# Mutating a minibinder against a Brix domain-containing protein

The target is a Brix domain-containing protein from Candidatus Hydrothermarchaeota archaeon.

Target sequence: MIVTTSRKPSQRTRSFCKRFARYIGAEYITRGKLSMKEILDMNSRIIYVTEFKGNPGRITIFDKGKEVLKINIKGVSLEYDKRKGYNRNRR

Starting binder: ELVEVDIEFDPYGRIVFVPTFTSPDGERRTERRRFATRPRTADQRIRRLFEVIAELIRRLEAQ

Backbone model:
């Protein structure tokens, strides 16, 4: 199972996806210049994250190359990275 | 069956879960469920969101 993003993801989206991948034990794949066909061929289950106004806005789950679920995230603030990056660790 | 989910936050920061199901007839049905727990921090909010998404993924595997 892999987690990836739309192209040119924001820092918020990348951070969200890396954390989620670690949470569920999936592999985070940097989108880069990969096509959707290439991504769908990498694994039987793809967790695909697209953005809305620089935040994760939709998570589309593909199973064996077919979309099986669409999750829309509405009205959420994911600003914790701003504060976390400010005083993330004093070490 | 389950085809789409809207995840919203109410004014108190609680997650509102709005799944949409499609029957073989093409009929669409929605439900609206609110989680009682109020996240106190941004990290707790993200963790709750992760828990909801992970549960949806597990439900797909049960189909």
């Amino acid at each position: 199972m892999i987690v990836t993003t739309s192209r040119k993801p924001s820092q918020r989206t990348r951070s969200f996806c890396k954390r989620f991948a670690r949470y569920i034990g999936a592999e985070y794949i940097t989108r880069g210049k990969l096509s959707m066909k290439e991504i769908l061929d990498m694994n039987s289950r793809i967790i695909y994250v697209t953005e809305f106004k620089g935040n994760p806005g939709r998570i589309t789950i593909f199973d064996k190359g077919k979309e099986v679920l669409k999750i829309n995230i509405k009205g959420v603030s994911l600003e914790y990275d701003k504060r976390k990056g400010y005083n993330r660790n004093r070490r | 069956e389950l085809v789409e989910v809207d995840i919203e936050f109410d004014p108190y920061g609680r997650i509102v879960f709005v799944p949409t199901f499609t029957s073989p007839d093409g009929e669409r049905r929605t439900e609206r469920r609110r989680f009682a727990t109020r996240p106190r921090t941004a990290d707790q909010r993200i963790r709750r969101l992760f828990e909801v998404i992970a549960e949806l993924i597990r439900r797909l595997e049960a189909q």

All structures and binding changes here are computed predictions, not measurements.

## V5->A/L49->I/I53->L

Versus the starting binder, V5->A/L49->I/I53->L is predicted to bind about equally well. Binder position 5 keeps its backbone hydrogen bonds to target K70 and N72, bonds that need no particular side chain. On the binder helix, I49 still meets target F16, while L53 adds target I71 to its contacts with F20 and I59. These hydrophobic swaps seem tolerated, and the start remains the working design.

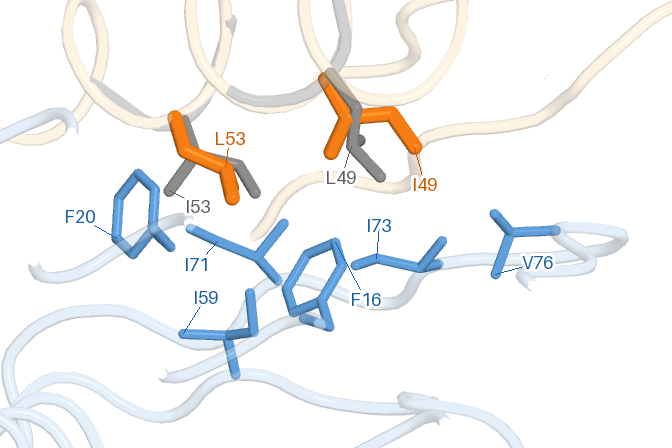
Close-up of I53->L and L49->I, with old side chains gray, new ones orange, and target F16, F20, I59, I71, I73 and V76 blue. These views use one predicted model apiece and draw its polar contacts as dashes; some don't hold up in repeat predictions, and the text doesn't count them.

## D43->L/R45->F/E61->H

The model suggests that D43->L/R45->F/E61->H greatly hinders recognition of the target. Binder L43 cannot keep the salt bridge to target R19, and binder H61 replaces the salt bridge to target R45 with a hydrogen bond and packing. The binder's own position 45 only grazes target S77 either way. Lost charge pairing is a plausible cause, and the mutant is dropped.

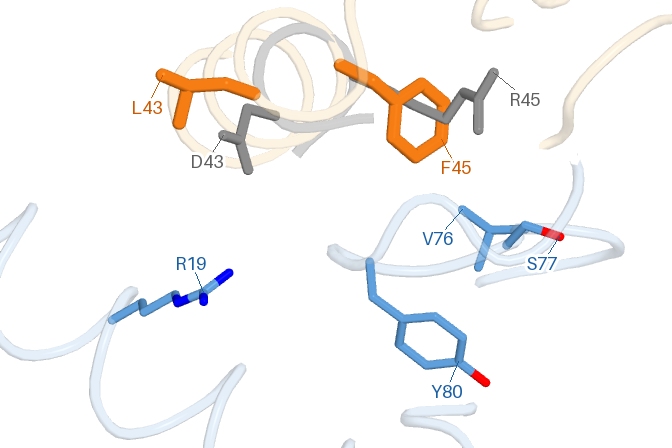
Binder R45->F and D43->L, with target R19, V76, S77 and Y80.

## L49->I/I57->V

With L49->I/I57->V, predicted affinity improves. Binder I49 now reaches target I73 as well as F16, and the smaller V57 trades target F20, I47 and I61 for M1 and I24. The helix may fit this hydrophobic surface better, though neither mutation is tested alone. Both enter the working design.

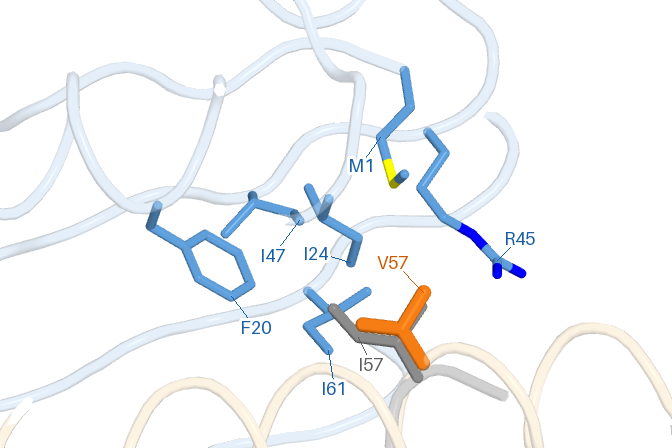
I57->V, with target M1, F20, I24, R45, I47 and I61.

## L2->M/V5->E/A54->Y

After L2->M/V5->E/A54->Y, modelled binding deteriorates sharply. Binder position 2 moves from target L69 to E67 and K70, while Y54 touches target Y23 and I24 as alanine does. Binder E5 keeps the backbone bonds but brings a charge near hydrophobic target L69 and I71, where shedding water could be costly. None of these mutations is kept.

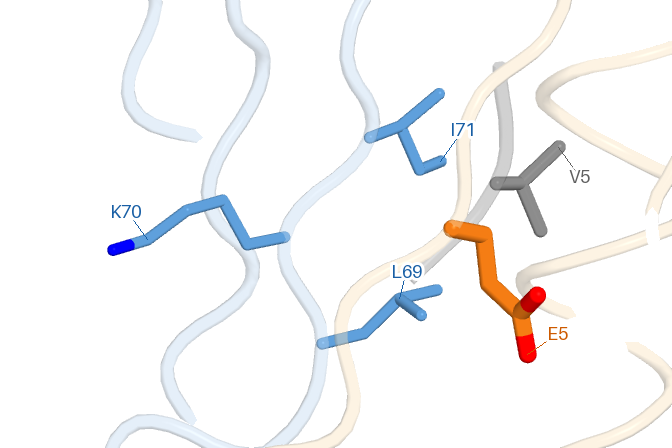
V5->E, with target L69, K70 and I71.

## L2->K/D6->P/L60->P

Versus the working design, L2->K/D6->P/L60->P is predicted to bind far worse. Binder K2 loses target L69, P6 loses the hydrogen bond to target N72 and salt bridge to K74, and P60 gives up target I61, V68 and L69. Proline also lacks the backbone NH that strands and helices rely on, so it may disturb both. The mutant is discarded.

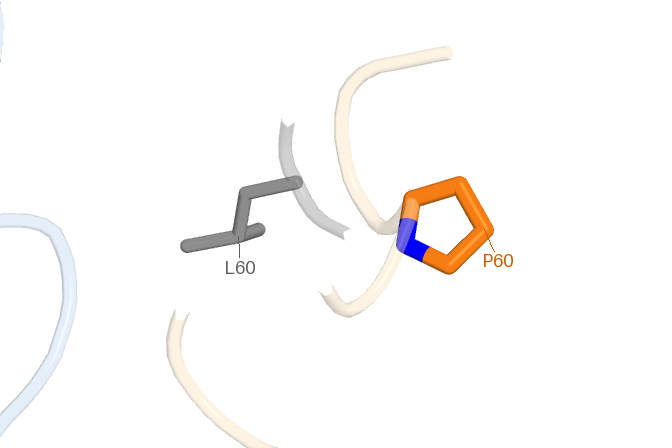
L60->P, with the old binder laid onto the new pose and no target residue near enough to draw.

## I46->R/V57->L/E61->D

The model suggests that I46->R/V57->L/E61->D leaves recognition about the same. Binder R46 keeps target F16 but lies against the similarly charged target R19, whose salt bridge to binder D43 disappears. Binder L57 exchanges target M1 and I24 for I61, and the shorter D61 still pairs with target R45. Gains and losses may cancel, and the working design stands.

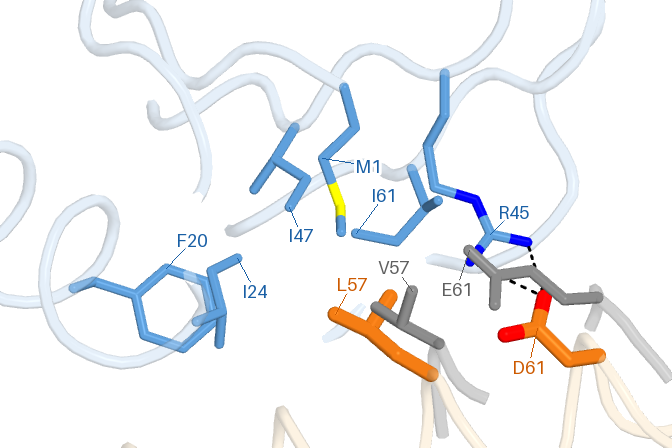
V57->L and E61->D, with target M1, F20, I24, R45, I47 and I61.

## V3->T/V57->L

With V3->T/V57->L, predicted affinity is maintained. Binder position 3 bonds to target K70 through its backbone, which may explain why polar threonine can stand in for valine. Binder L57 leaves target M1 and I24 for F20 and I61, one hydrophobic patch for another. Neither mutation is adopted here.

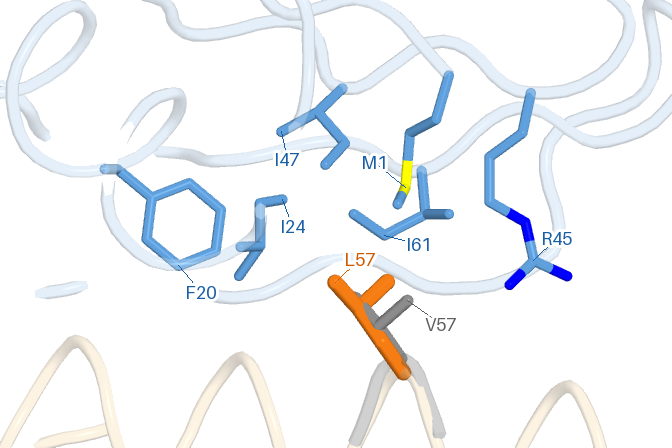
V57->L, with target M1, F20, I24, R45, I47 and I61.

## V3->T/Y12->S/I46->R

After V3->T/Y12->S/I46->R, modelled binding improves. Binder T3 keeps its backbone bond to target K70, and loop position 12 makes no lasting contact before or after. Binder position 46 moves from target F16 to R19, bringing like charges together, and binder D43 loses its salt bridge. These contacts do not explain the gain, but all three mutations carry forward.

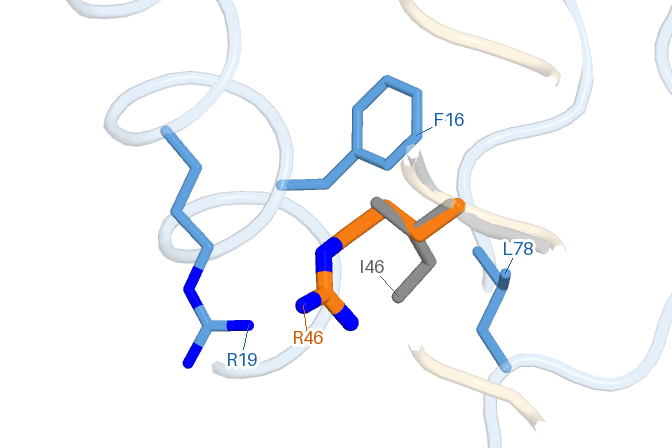
I46->R, with target F16, R19 and L78.

## E1->M/I15->L/R33->Y

Versus the working design, E1->M/I15->L/R33->Y is predicted to bind better. None of these positions holds a steady contact with the target in either form, although binder A42 now touches target E79. The benefit may be indirect, perhaps through the binder's own fold. All three join the working design.

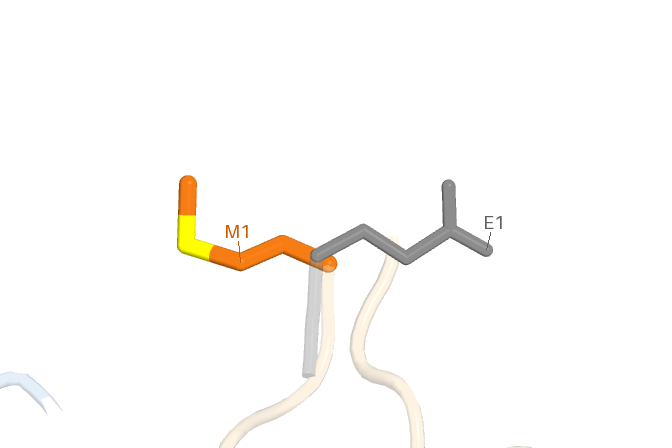
Binder E1->M, with no target residue near enough to draw.

## E4->Q/R45->K/L56->A

The model suggests that E4->Q/R45->K/L56->A has little effect on recognition. Binder Q4 loses its hydrogen bond to target N72, K45 leaves target Y80, and the small A56 only skims target L69 and I71. The binder shifts, settling its V5 and I7 against target I71 and I73 respectively, which may compensate. The working design is unchanged.

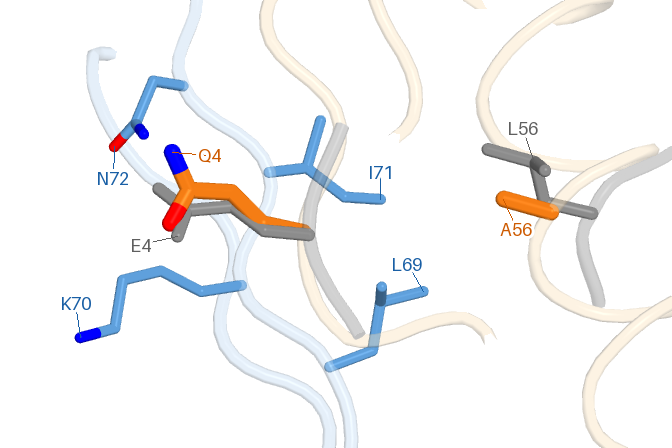
E4->Q and L56->A, with target L69, K70, I71 and N72 and the old binder laid onto the new pose.

## F50->Y/E51->F

With F50->Y/E51->F, predicted affinity holds level. Binder Y50 keeps the ring's contacts with target F16, R19, F20 and Y23 and adds a hydrogen bond to the F16 backbone. That bond may merely repay the cost of taking a hydroxyl out of water. Binder position 51 only brushes target Y23 either way, and neither mutation is kept.

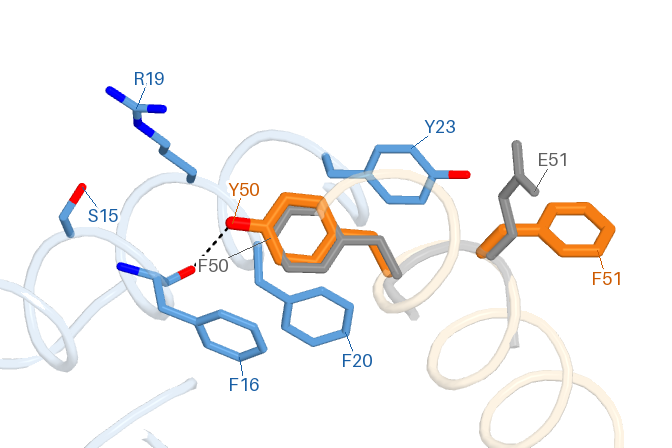
F50->Y and E51->F, with target S15, F16, R19, F20 and Y23.

## R40->F/T41->I/I49->V

After R40->F/T41->I/I49->V, modelled binding deteriorates greatly. Binder loop positions 40 and 41 lose their faint contact with target Y80, and the shorter V49 keeps target I73 but trades F16 for V76. Farther away, the salt bridge from binder E61 to target R45 breaks, suggesting that the helix sits less well. The mutant is set aside.

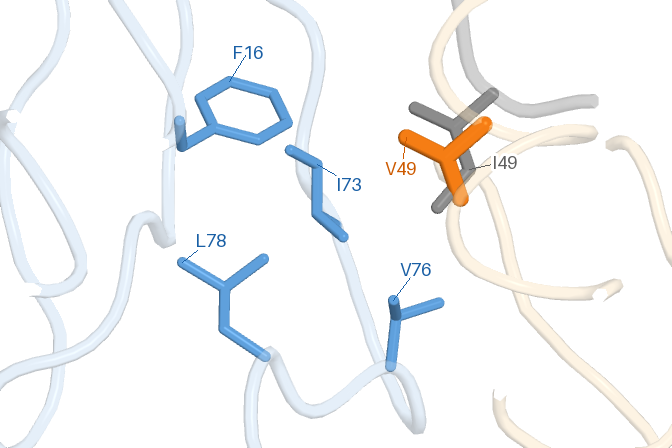
I49->V, with target F16, I73, V76 and L78.

## V5->E/D6->Y/V57->A

Versus the working design, V5->E/D6->Y/V57->A is predicted to bind far worse. In a shifted pose, binder E5 presses a charged side chain against target L69 and I71. Binder Y6 touches target N72 and K74 without the former hydrogen bond and salt bridge, and A57 loses target M1 and I24. Glutamate at position 5 again accompanies a large loss, though any of the three could contribute. All are dropped.

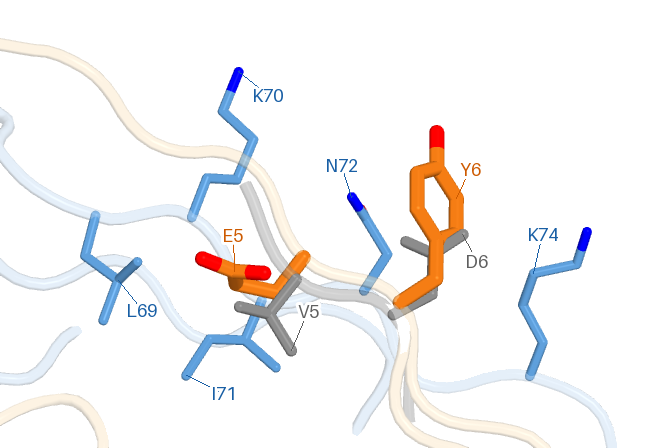
V5->E and D6->Y, with target L69, K70, I71, N72 and K74.

## L2->F/D43->W/F50->W

The model suggests that L2->F/D43->W/F50->W hinders recognition. Binder F2 and W50 keep their predecessors' partners, and position 43 stays out of steady contact. However, the pose shifts, parting binder R46 from target R19 and binder I49 from target F16. The bulkier ring at position 50 may displace its neighbours. The working design stays as it is.

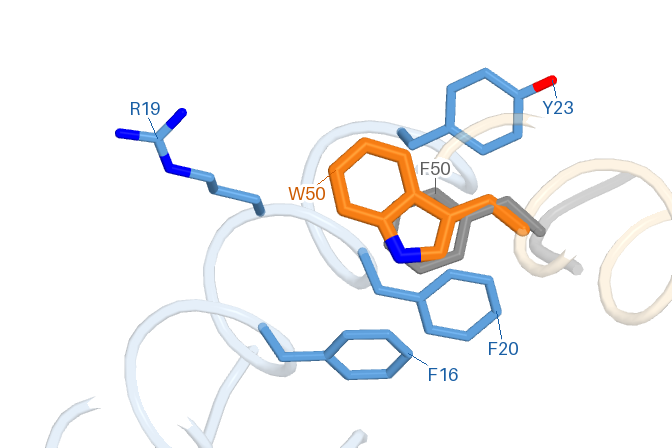
F50->W, with target F16, R19, F20 and Y23.

## D6->S/A42->M

With D6->S/A42->M, predicted affinity is about the same. Binder S6 gives up the polar bonds to target N72 and K74, and M42 leaves target L78 and E79, while a shift brings binder V5 against target I71. The D6 salt bridge thus seems dispensable, at least here. The mutant is not adopted.

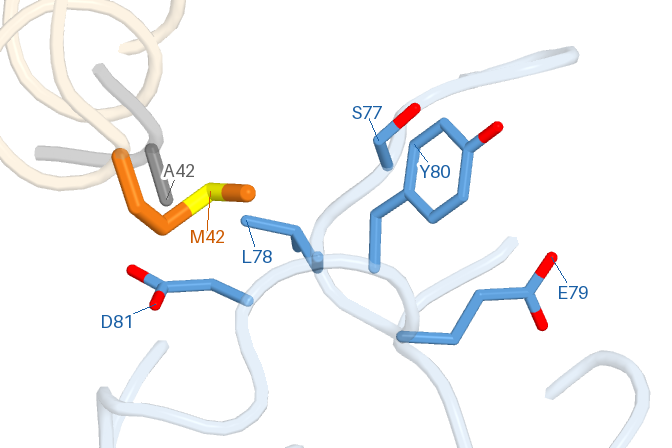
A42->M, with target S77, L78, E79, Y80 and D81.

## F17->Y/V57->L/E61->D

After F17->Y/V57->L/E61->D, modelled binding improves. Binder L57 moves from target M1 and I24 to I61, D61 preserves the salt bridge to target R45, and position 17 has no lasting target contact. V57->L/E61->D gives no gain in its earlier combination, so Y17 or the changed background may matter; the contacts do not say which. All three carry forward.

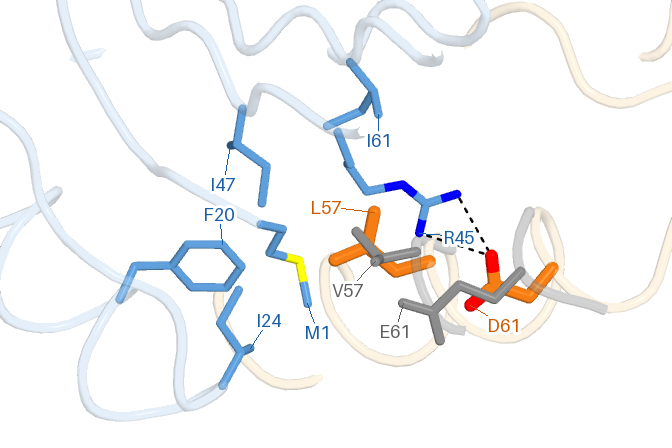
V57->L and E61->D, shown with target M1, F20, I24, R45, I47 and I61.

## E4->Q/T41->V/D43->H

Versus the working design, E4->Q/T41->V/D43->H is predicted to bind about equally well. Binder Q4 again loses the hydrogen bond to target N72, while positions 41 and 43 have little or no contact to lose. A shift brings binder L60 against target I61 and L69, perhaps offsetting the loss. These mutations are left out.

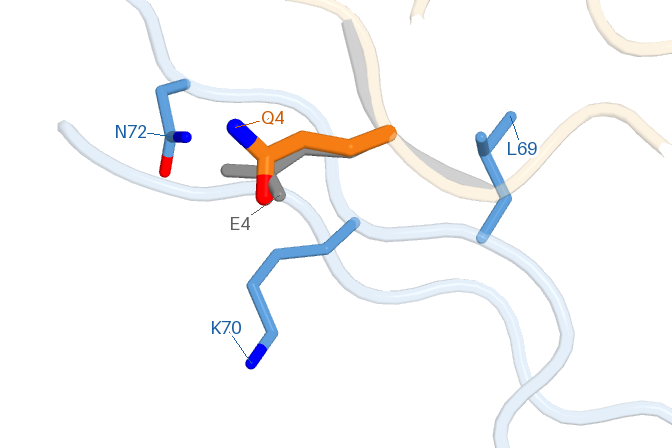
E4->Q, with target L69, K70 and N72.

## The final design

The best design carries E1->M/V3->T/Y12->S/I15->L/F17->Y/R33->Y/I46->R/L49->I/I57->L/E61->D. It is predicted to bind far better than the start, with a confidently modelled interface.

Final binder: MLTEVDIEFDPSGRLVYVPTFTSPDGERRTERYRFATRPRTADQRRRRIFEVIAELLRRLDAQ

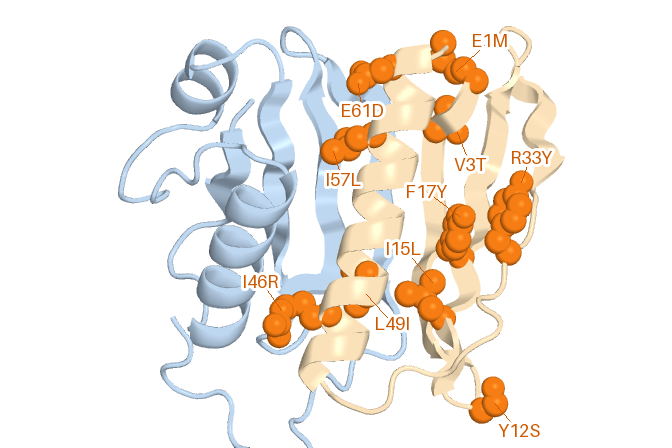
The final complex, with the target pale blue, the binder pale orange, and side chains that differ from the start as orange spheres.

## What this target wants from a binder

The predictions favor a binder strand whose positions 3, 5 and 7 pair with the backbone of target K70, N72 and K74. Position 5 suits a small hydrophobic residue, while the acids at 4 and 6 appear replaceable by neutral polar ones.

On the binder helix, they favor isoleucine at 49 against target F16 and I73, and phenylalanine or tyrosine at 50 among target F16, R19, F20 and Y23. Aliphatic side chains at binder 53, 56, 57 and 60 cover target F20, I59, I61, V68 and I71, and either acid at binder 61 pairs with target R45. Positions outside the interface also deserve attention, since one predicted gain comes entirely from them.

The predictions argue against proline in the binder's contacting strand or helix, glutamate at 5, valine at 49, tryptophan at 50 and loss of the acid at 61. Each warning comes from a mutant with several changes, so each remains an inference.